# A minibinder against a RelE/ParE family toxin

The chemical problem at this site is a mixed surface. The target's helices and a neighbouring strand present aromatic and aliphatic side chains among acids and lysines, so a binder has to cover nonpolar surface while accommodating the charges around it. The target is a type II toxin-antitoxin system RelE/ParE family toxin from Lactococcus hodotermopsidis, possibly one domain of it, and the binder has 94 residues. All structures and binding effects described here are computed, and none comes from a measurement.

Target sequence: MRMLVTDSFYEDYNGIIKFLIENNATQKYIAKVESEIKQALDSIEESPYGNPKIEDTPFRKKIRFKYITLYVIYDEFVRVARVFHEKEDWINELD

Starting binder: ESAFQRLARRVLALARRIPGAEQALANFERSIELSAGDPKYFPFPLANMRLLLESMQRRIDGGAVDSAEVRAELADLQREHPADYEEWQRLQLQ

Predicted starting complex, target first:
Amino acid sequence: MRMLVTDSFYEDYNGIIKFLIENNATQKYIAKVESEIKQALDSIEESPYGNPKIEDTPFRKKIRFKYITLYVIYDEFVRVARVFHEKEDWINELD
Amino acid sequence: ESAFQRLARRVLALARRIPGAEQALANFERSIELSAGDPKYFPFPLANMRLLLESMQRRIDGGAVDSAEVRAELADLQREHPADYEEWQRLQLQ
């Protein structure tokens, strides 16, 4: 199934990396975070129906490491919408 | 060679000339390796390219390099870096 990654995901991802840099994370830790987020996308592409749907929304969530990736399944593709740190109030940003 | 590879090569070449951008440069190189040339993973290198361009701008504004040529090339690269990932993705699939 084809996977489309959105501008919103890109901006979320950029914010995650910027936050880590601003808080003096090591290069090794930043590389770990990036690898884990990529592996979440790989898992979504491989098994899009294998993750729980969020009640009363079209979103599904993939939790990996400390990050939650939100996506929606359409007929012929998967739309990757957002990525948040587990401690963010991401429920209030679902629109 | 893709449009992204050409842009990345120019960004890398400029970054090596700017003292103090070494960590952002390394992050960008690693993100290219992580994406492994697959366009659907281009958020990783595109985000890190944006952060590298920002780092270079801060270093130049702080006086790390006194060169009109470097300032002009950085300005060109910032204009050429896509703000819209979906448009960039479409261009890469041509």

At the outset, the binder's helix 3 lies across the site, with helices 2 and 4 contributing on its flanks. Each round makes substitutions in the template, meaning the best binder so far, and is judged against it.

## Helix 3 against the target's helices

If Y41W is made, the binder is predicted to bind the target less well, and the template stays. Binder Tyr41, on helix 3, rests on target Lys38 and Leu41 and hydrogen-bonds to target Asp42. Tryptophan is bulkier and lacks the hydroxyl, either of which could matter, but the variant has no reliable pose in which to check.

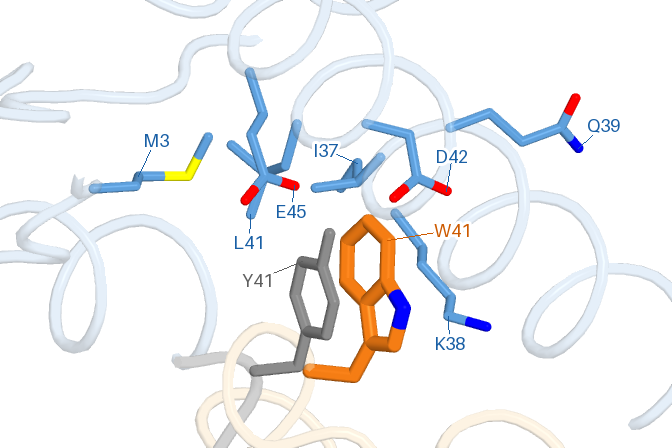
Y41W near target Lys38, Leu41 and Asp42, with the old side chain gray, the new one orange and target residues blue. Throughout, dashed lines are the polar contacts of just the one model drawn; a bond that most other predictions lack is treated as absent in the text.

The F44K variant is a far weaker binder than the template in the prediction, and is dropped. One turn along the helix, binder Phe44 sits among target Tyr13, Ile37, Lys38 and Leu41. With lysine, no convincing complex emerges. I infer that this largely hydrophobic pocket is a poor place for a charge, especially beside a target lysine.

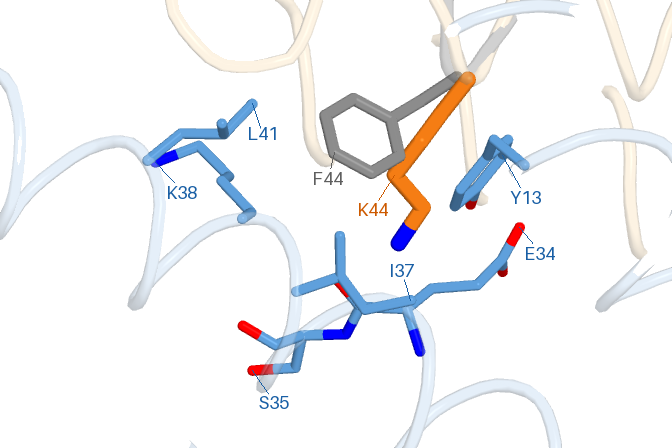
F44K, laid onto the earlier design's pose, with target Tyr13, Ile37, Lys38 and Leu41.

Predicted binding after P43V + L51T + D76E is far better than that of the template, and all three substitutions are carried forward. Binder Val43 keeps the proline's contacts with target Val5 and Phe9 and adds Tyr10. Valine also restores a backbone NH to helix 3. Binder Leu51 lay against target Ile17 and Lys18, whereas the smaller threonine only grazes Lys18 and Ile21. Position 76, on helix 4, has no lasting target contact with either acid. Nearby, target Asn14 trades its contact with binder Ala47 for one with binder Arg50. The extra nonpolar coverage from Val43 is a plausible contributor, but the credit cannot be divided.

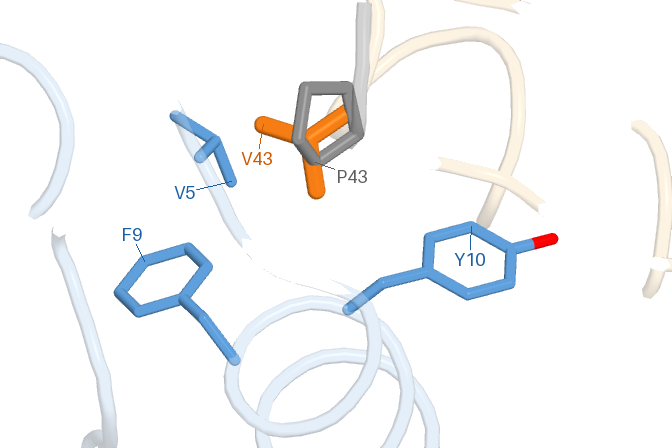
P43V with target Val5, Phe9 and Tyr10.

In the model, E54Q probably leaves recognition of the target intact, and the template keeps its glutamate. Binder Glu54, farther along helix 3, forms a salt bridge with target Lys18, while glutamine finds no stable partner. The ion pair seems to be worth little, as is common where water competes for both charges.

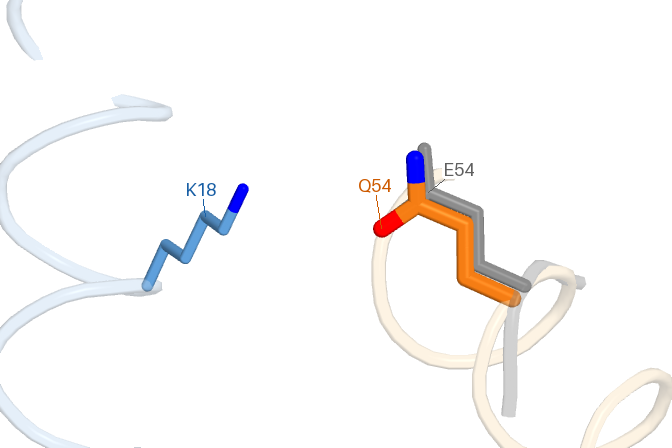
E54Q with target Lys18.

Computed affinity following K40H + A47V + E86Q turns out much lower, so none is kept. On helix 3, His40 still touches target Met3 but gives up the lysine's salt bridge to target Glu45. Binder Val47 reaches target Tyr10, Tyr13, Asn14 and Ile17, where alanine rested only on Tyr13. On helix 4, Gln86 removes a like-charge approach to target Asp7 and keeps a backbone hydrogen bond to it, but loses the salt bridge to target Arg79 and the packing on Thr6 and Asp7. Lost ion pairs or crowding could be responsible, and this round cannot separate them.

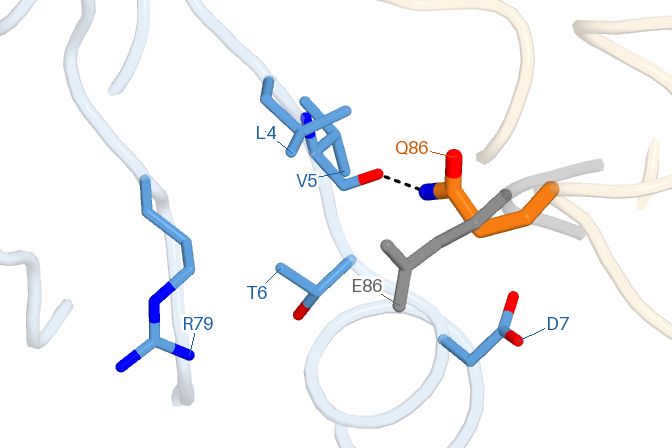
E86Q with target Thr6, Asp7 and Arg79.

## The flanking helices and the centre between them

If N27A is made, the binder is expected to bind better, and this becomes the template. Binder Asn27, on helix 2, only brushes target Ile21, Gln27 and Ile30, and alanine is just as loosely engaged with target Ile17 and Glu34. The gains are elsewhere: binder Gln23 now meets target Ile21, binder Phe44 reaches target Phe9, and the backbone of binder Ala47 hydrogen-bonds to target Asn14. Perhaps a small residue that favors helices lets the binder settle more closely.

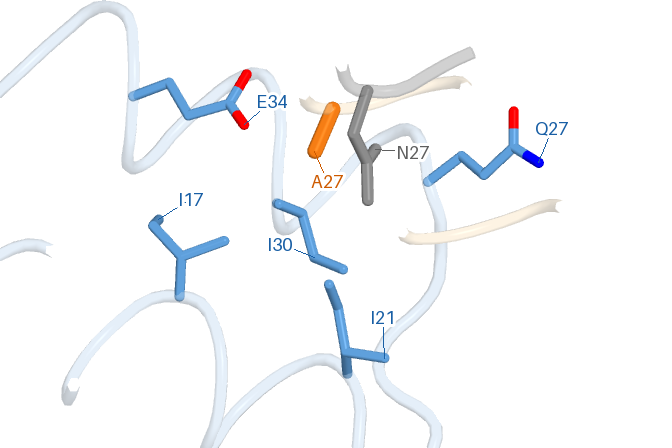
N27A with target Ile17, Ile21, Gln27, Ile30 and Glu34.

The Y85A variant is predicted to be a much weaker binder than the template, and is set aside. Binder Tyr85, on helix 4, covers target Val5 and Tyr10. Alanine keeps the backbone hydrogen bond to target Asp7 and some contact with Tyr10, but loses Val5. The ring presumably fills space here that a methyl group cannot.

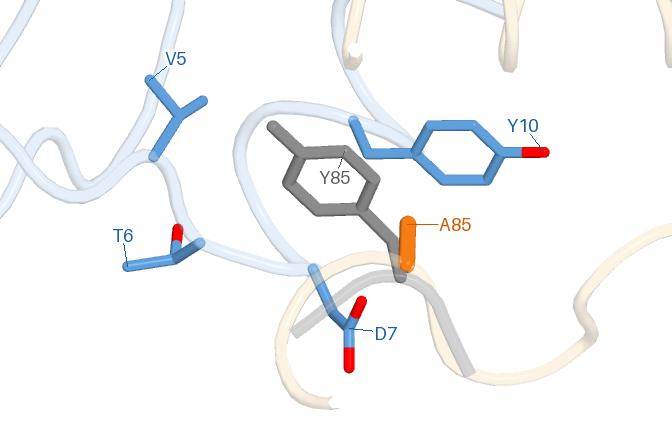
Y85A with target Val5, Asp7 and Tyr10.

Modelled binding after F44Q is far worse than that of the template, so Phe44 stays. The binder's ring now contacts target Phe9 as well as Tyr13, Ile37, Lys38 and Leu41, and the glutamine variant cannot be placed with confidence. Since a neutral amide fares badly too, charge alone is unlikely to explain the lysine result. Both variants remove a large hydrophobic ring from a pocket that suits one.

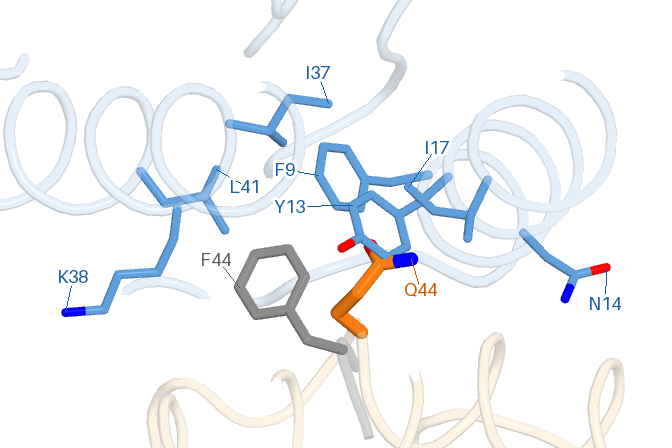
F44Q, laid onto the earlier design's pose, with target Phe9, Tyr13, Ile37, Lys38 and Leu41.

According to the model, L46Y probably enhances recognition of the target, and it joins the template. Leucine and tyrosine at this helix 3 position both merely skim target Tyr10, so direct contact does not explain the gain. Helix 4 does change its grip. Binder Tyr85 and Gln89 gain hydrogen bonds to target Asp7, and binder Asp84 no longer sits near that acid. Against this, Tyr85 gives up its backbone bond to Asp7 and its contact with target Val5, and binder Arg50 approaches the like-charged target Lys18. Better polar pairing around Asp7 may outweigh those costs.

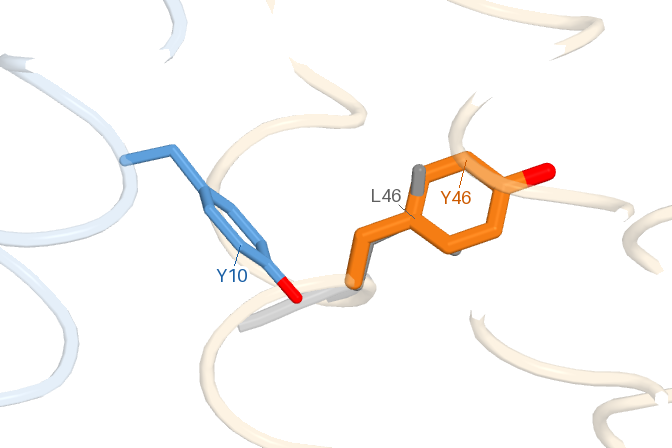
L46Y with target Tyr10.

Predicted affinity following L34P turns out far lower, and the leucine is retained. On helix 2, binder Leu34 lies across target Glu34, Ser35 and Lys38, all of which proline abandons. Proline also lacks the NH for a helical hydrogen bond and may distort the helix. The effects spread: binder Phe44 loses target Phe9, and binder Asp38 comes close to another acid, target Glu45.

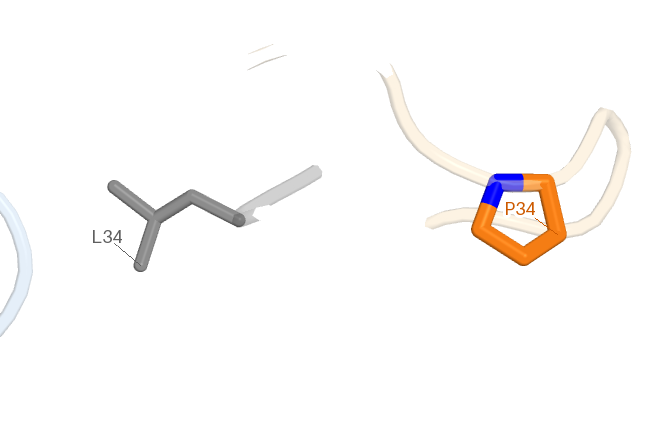
L34P, with the old binder laid onto the new pose and no target residue near enough to draw.

## The face around target Tyr10 and the rim

If A47V is made alone, the binder is predicted to bind far worse, and the template is unchanged. Binder Ala47 nestles against target Tyr10, Tyr13 and Asn14, with its backbone hydrogen-bonded to Asn14. Valine adds target Ile17 but loses that bond, and binder Gln23 and Leu34 shed contacts on helix 2. I read this as a branched side chain wedging a close interface apart. It could also account for the earlier triple's decline, leaving K40H and E86Q unjudged.

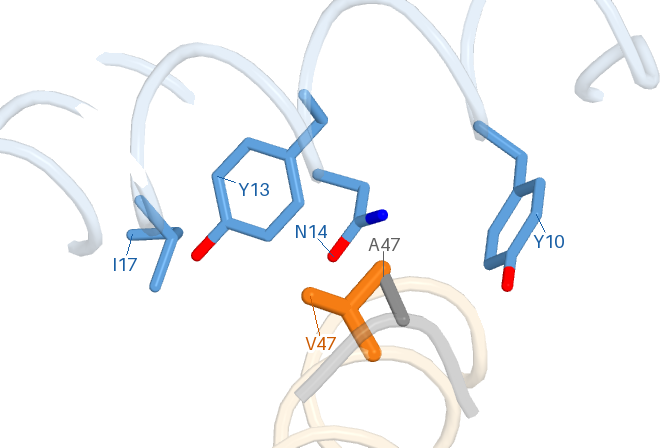
A47V with target Tyr10, Tyr13, Asn14 and Ile17.

The Q92V variant is computed to be a far weaker binder than the template, and is not kept. Near the end of helix 4, binder Gln92 makes a backbone hydrogen bond to target Arg2, whereas valine has no persistent contact. Binder Tyr85 also loses its bond to target Asp7, and binder Asp84 drifts back toward that acid. Valine's poorer fit to a helix may unsettle this end, though the local contact hardly explains so large a drop.

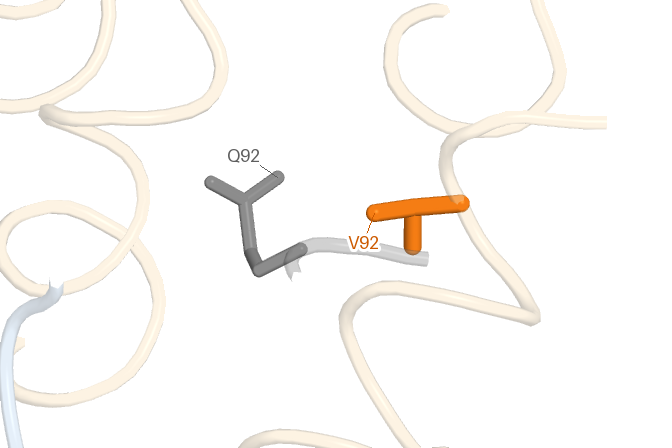
Q92V, with the old binder laid onto the new pose and no target residue within drawing range.

Expected binding after A47M is much worse than that of the template, so alanine stays. Methionine touches the same target Tyr10, Tyr13 and Asn14, but the backbone bond to Asn14 disappears again. Binder Arg30 also loses its hydrogen bond to target Gln27 and its salt bridge to target Glu34. Because methionine is flexible and unbranched, size looks like the problem it shares with valine.

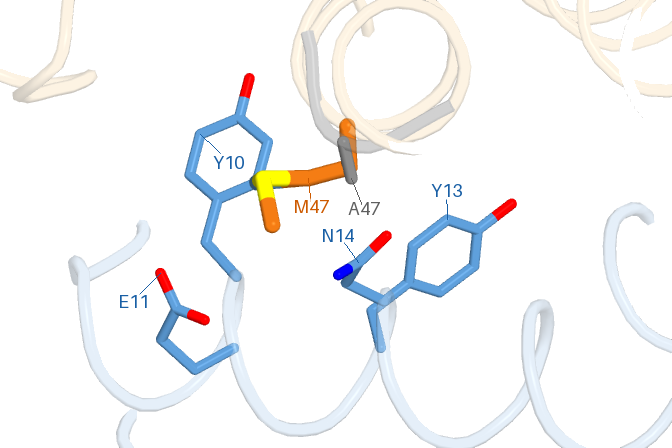
A47M with target Tyr10, Glu11, Tyr13 and Asn14.

Per the model, A27V + L34I + Y85K probably impairs recognition of the target, and the template stands. On helix 2, Val27 gains packing on target Ile30, while Ile34 keeps only target Lys38, losing Glu34 and Ser35. On helix 4, Lys85 lies against target Asp7 and Tyr10 and forms a salt bridge with target Glu11, but the tyrosine's hydrogen bond to Asp7 is gone. The new contacts apparently fail to repay the losses, although no single substitution can be blamed.

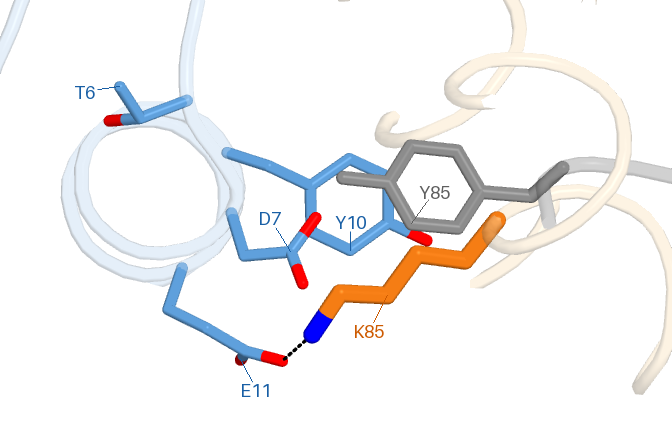
Y85K with target Asp7, Tyr10 and Glu11.

Modelled affinity following Y46I turns out lower, and the tyrosine remains. Isoleucine actually sits more firmly on target Tyr10, yet binder Tyr85 loses its hydrogen bond to target Asp7 and binder Leu34 loses target Ser35. Taken with the leucine result, this suggests that Tyr46 helps indirectly, perhaps by positioning neighbouring parts of the binder.

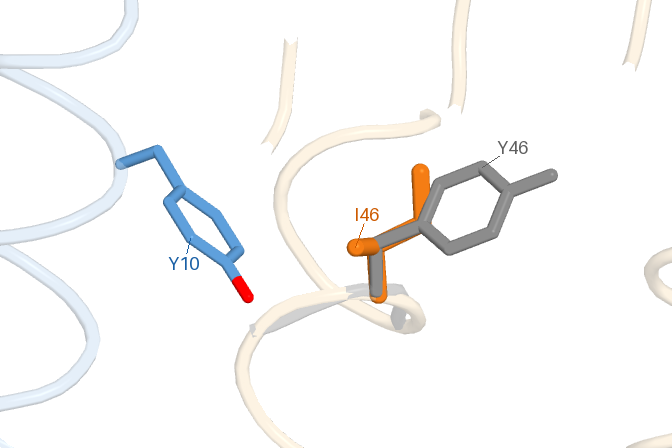
Y46I with target Tyr10.

If R30Y + V43L + L93D is made, the binder is predicted to bind less well, so these substitutions are discarded. On helix 2, Tyr30 rests on target Ala31 and Glu34 but forfeits the arginine's hydrogen bond to target Gln27 and salt bridge to Glu34. Binder Leu43 keeps target Val5 and Phe9 but loses Tyr10. At the tip of helix 4, Asp93 gives up the leucine's faint contact with target Arg2 and Leu4. Any of these losses could contribute.

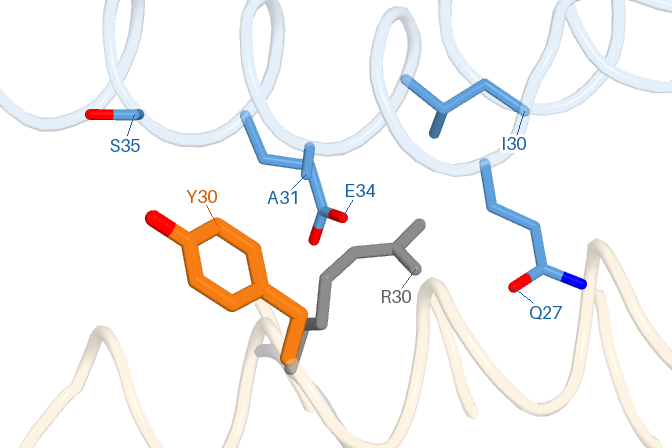
R30Y with target Gln27, Ala31 and Glu34.

## What the target wants from a binder

The best design is the template established by L46Y, which carries N27A + P43V + L46Y + L51T + D76E. It is predicted to bind far better than the starting binder, with a confidently modelled interface.

Final binder: ESAFQRLARRVLALARRIPGAEQALAAFERSIELSAGDPKYFVFPYANMRTLLESMQRRIDGGAVDSAEVRAELAELQREHPADYEEWQRLQLQ

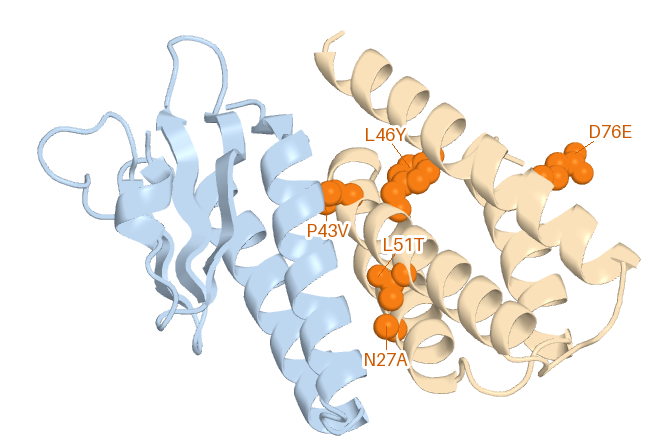
The final complex, with the target pale blue, the binder pale orange and side chains that differ from the start as orange spheres.

At the centre, the predictions favor a large hydrophobic ring, binder Phe44, in the pocket formed by target Phe9, Tyr13, Ile37, Lys38 and Leu41. They also favor a very small residue, binder Ala47, against target Tyr10, Tyr13 and Asn14. Binder Val43 covers target Val5, Phe9 and Tyr10, although its benefit is seen only together with Thr51 and Glu76.

Around that centre, they favor tyrosines that combine packing with hydrogen bonding: binder Tyr41 by target Asp42, and binder Tyr85 by target Asp7 and Tyr10. Helix 2 does best with Leu34 across the target's helix and a small Ala27. Binder Tyr46 and Gln92 are preferred despite modest direct contact. The salt bridge from binder Glu54 appears dispensable, while those from binder Arg30 and Lys40 are not tested in isolation.

The predictions argue against polar or charged side chains at binder position 44, added bulk at 47, tryptophan at 41, truncation at 85, proline at 34 and valine at 92. They also caution against judging a side chain by how much target it touches, since both Val47 and Ile46 gain contact while lowering predicted affinity.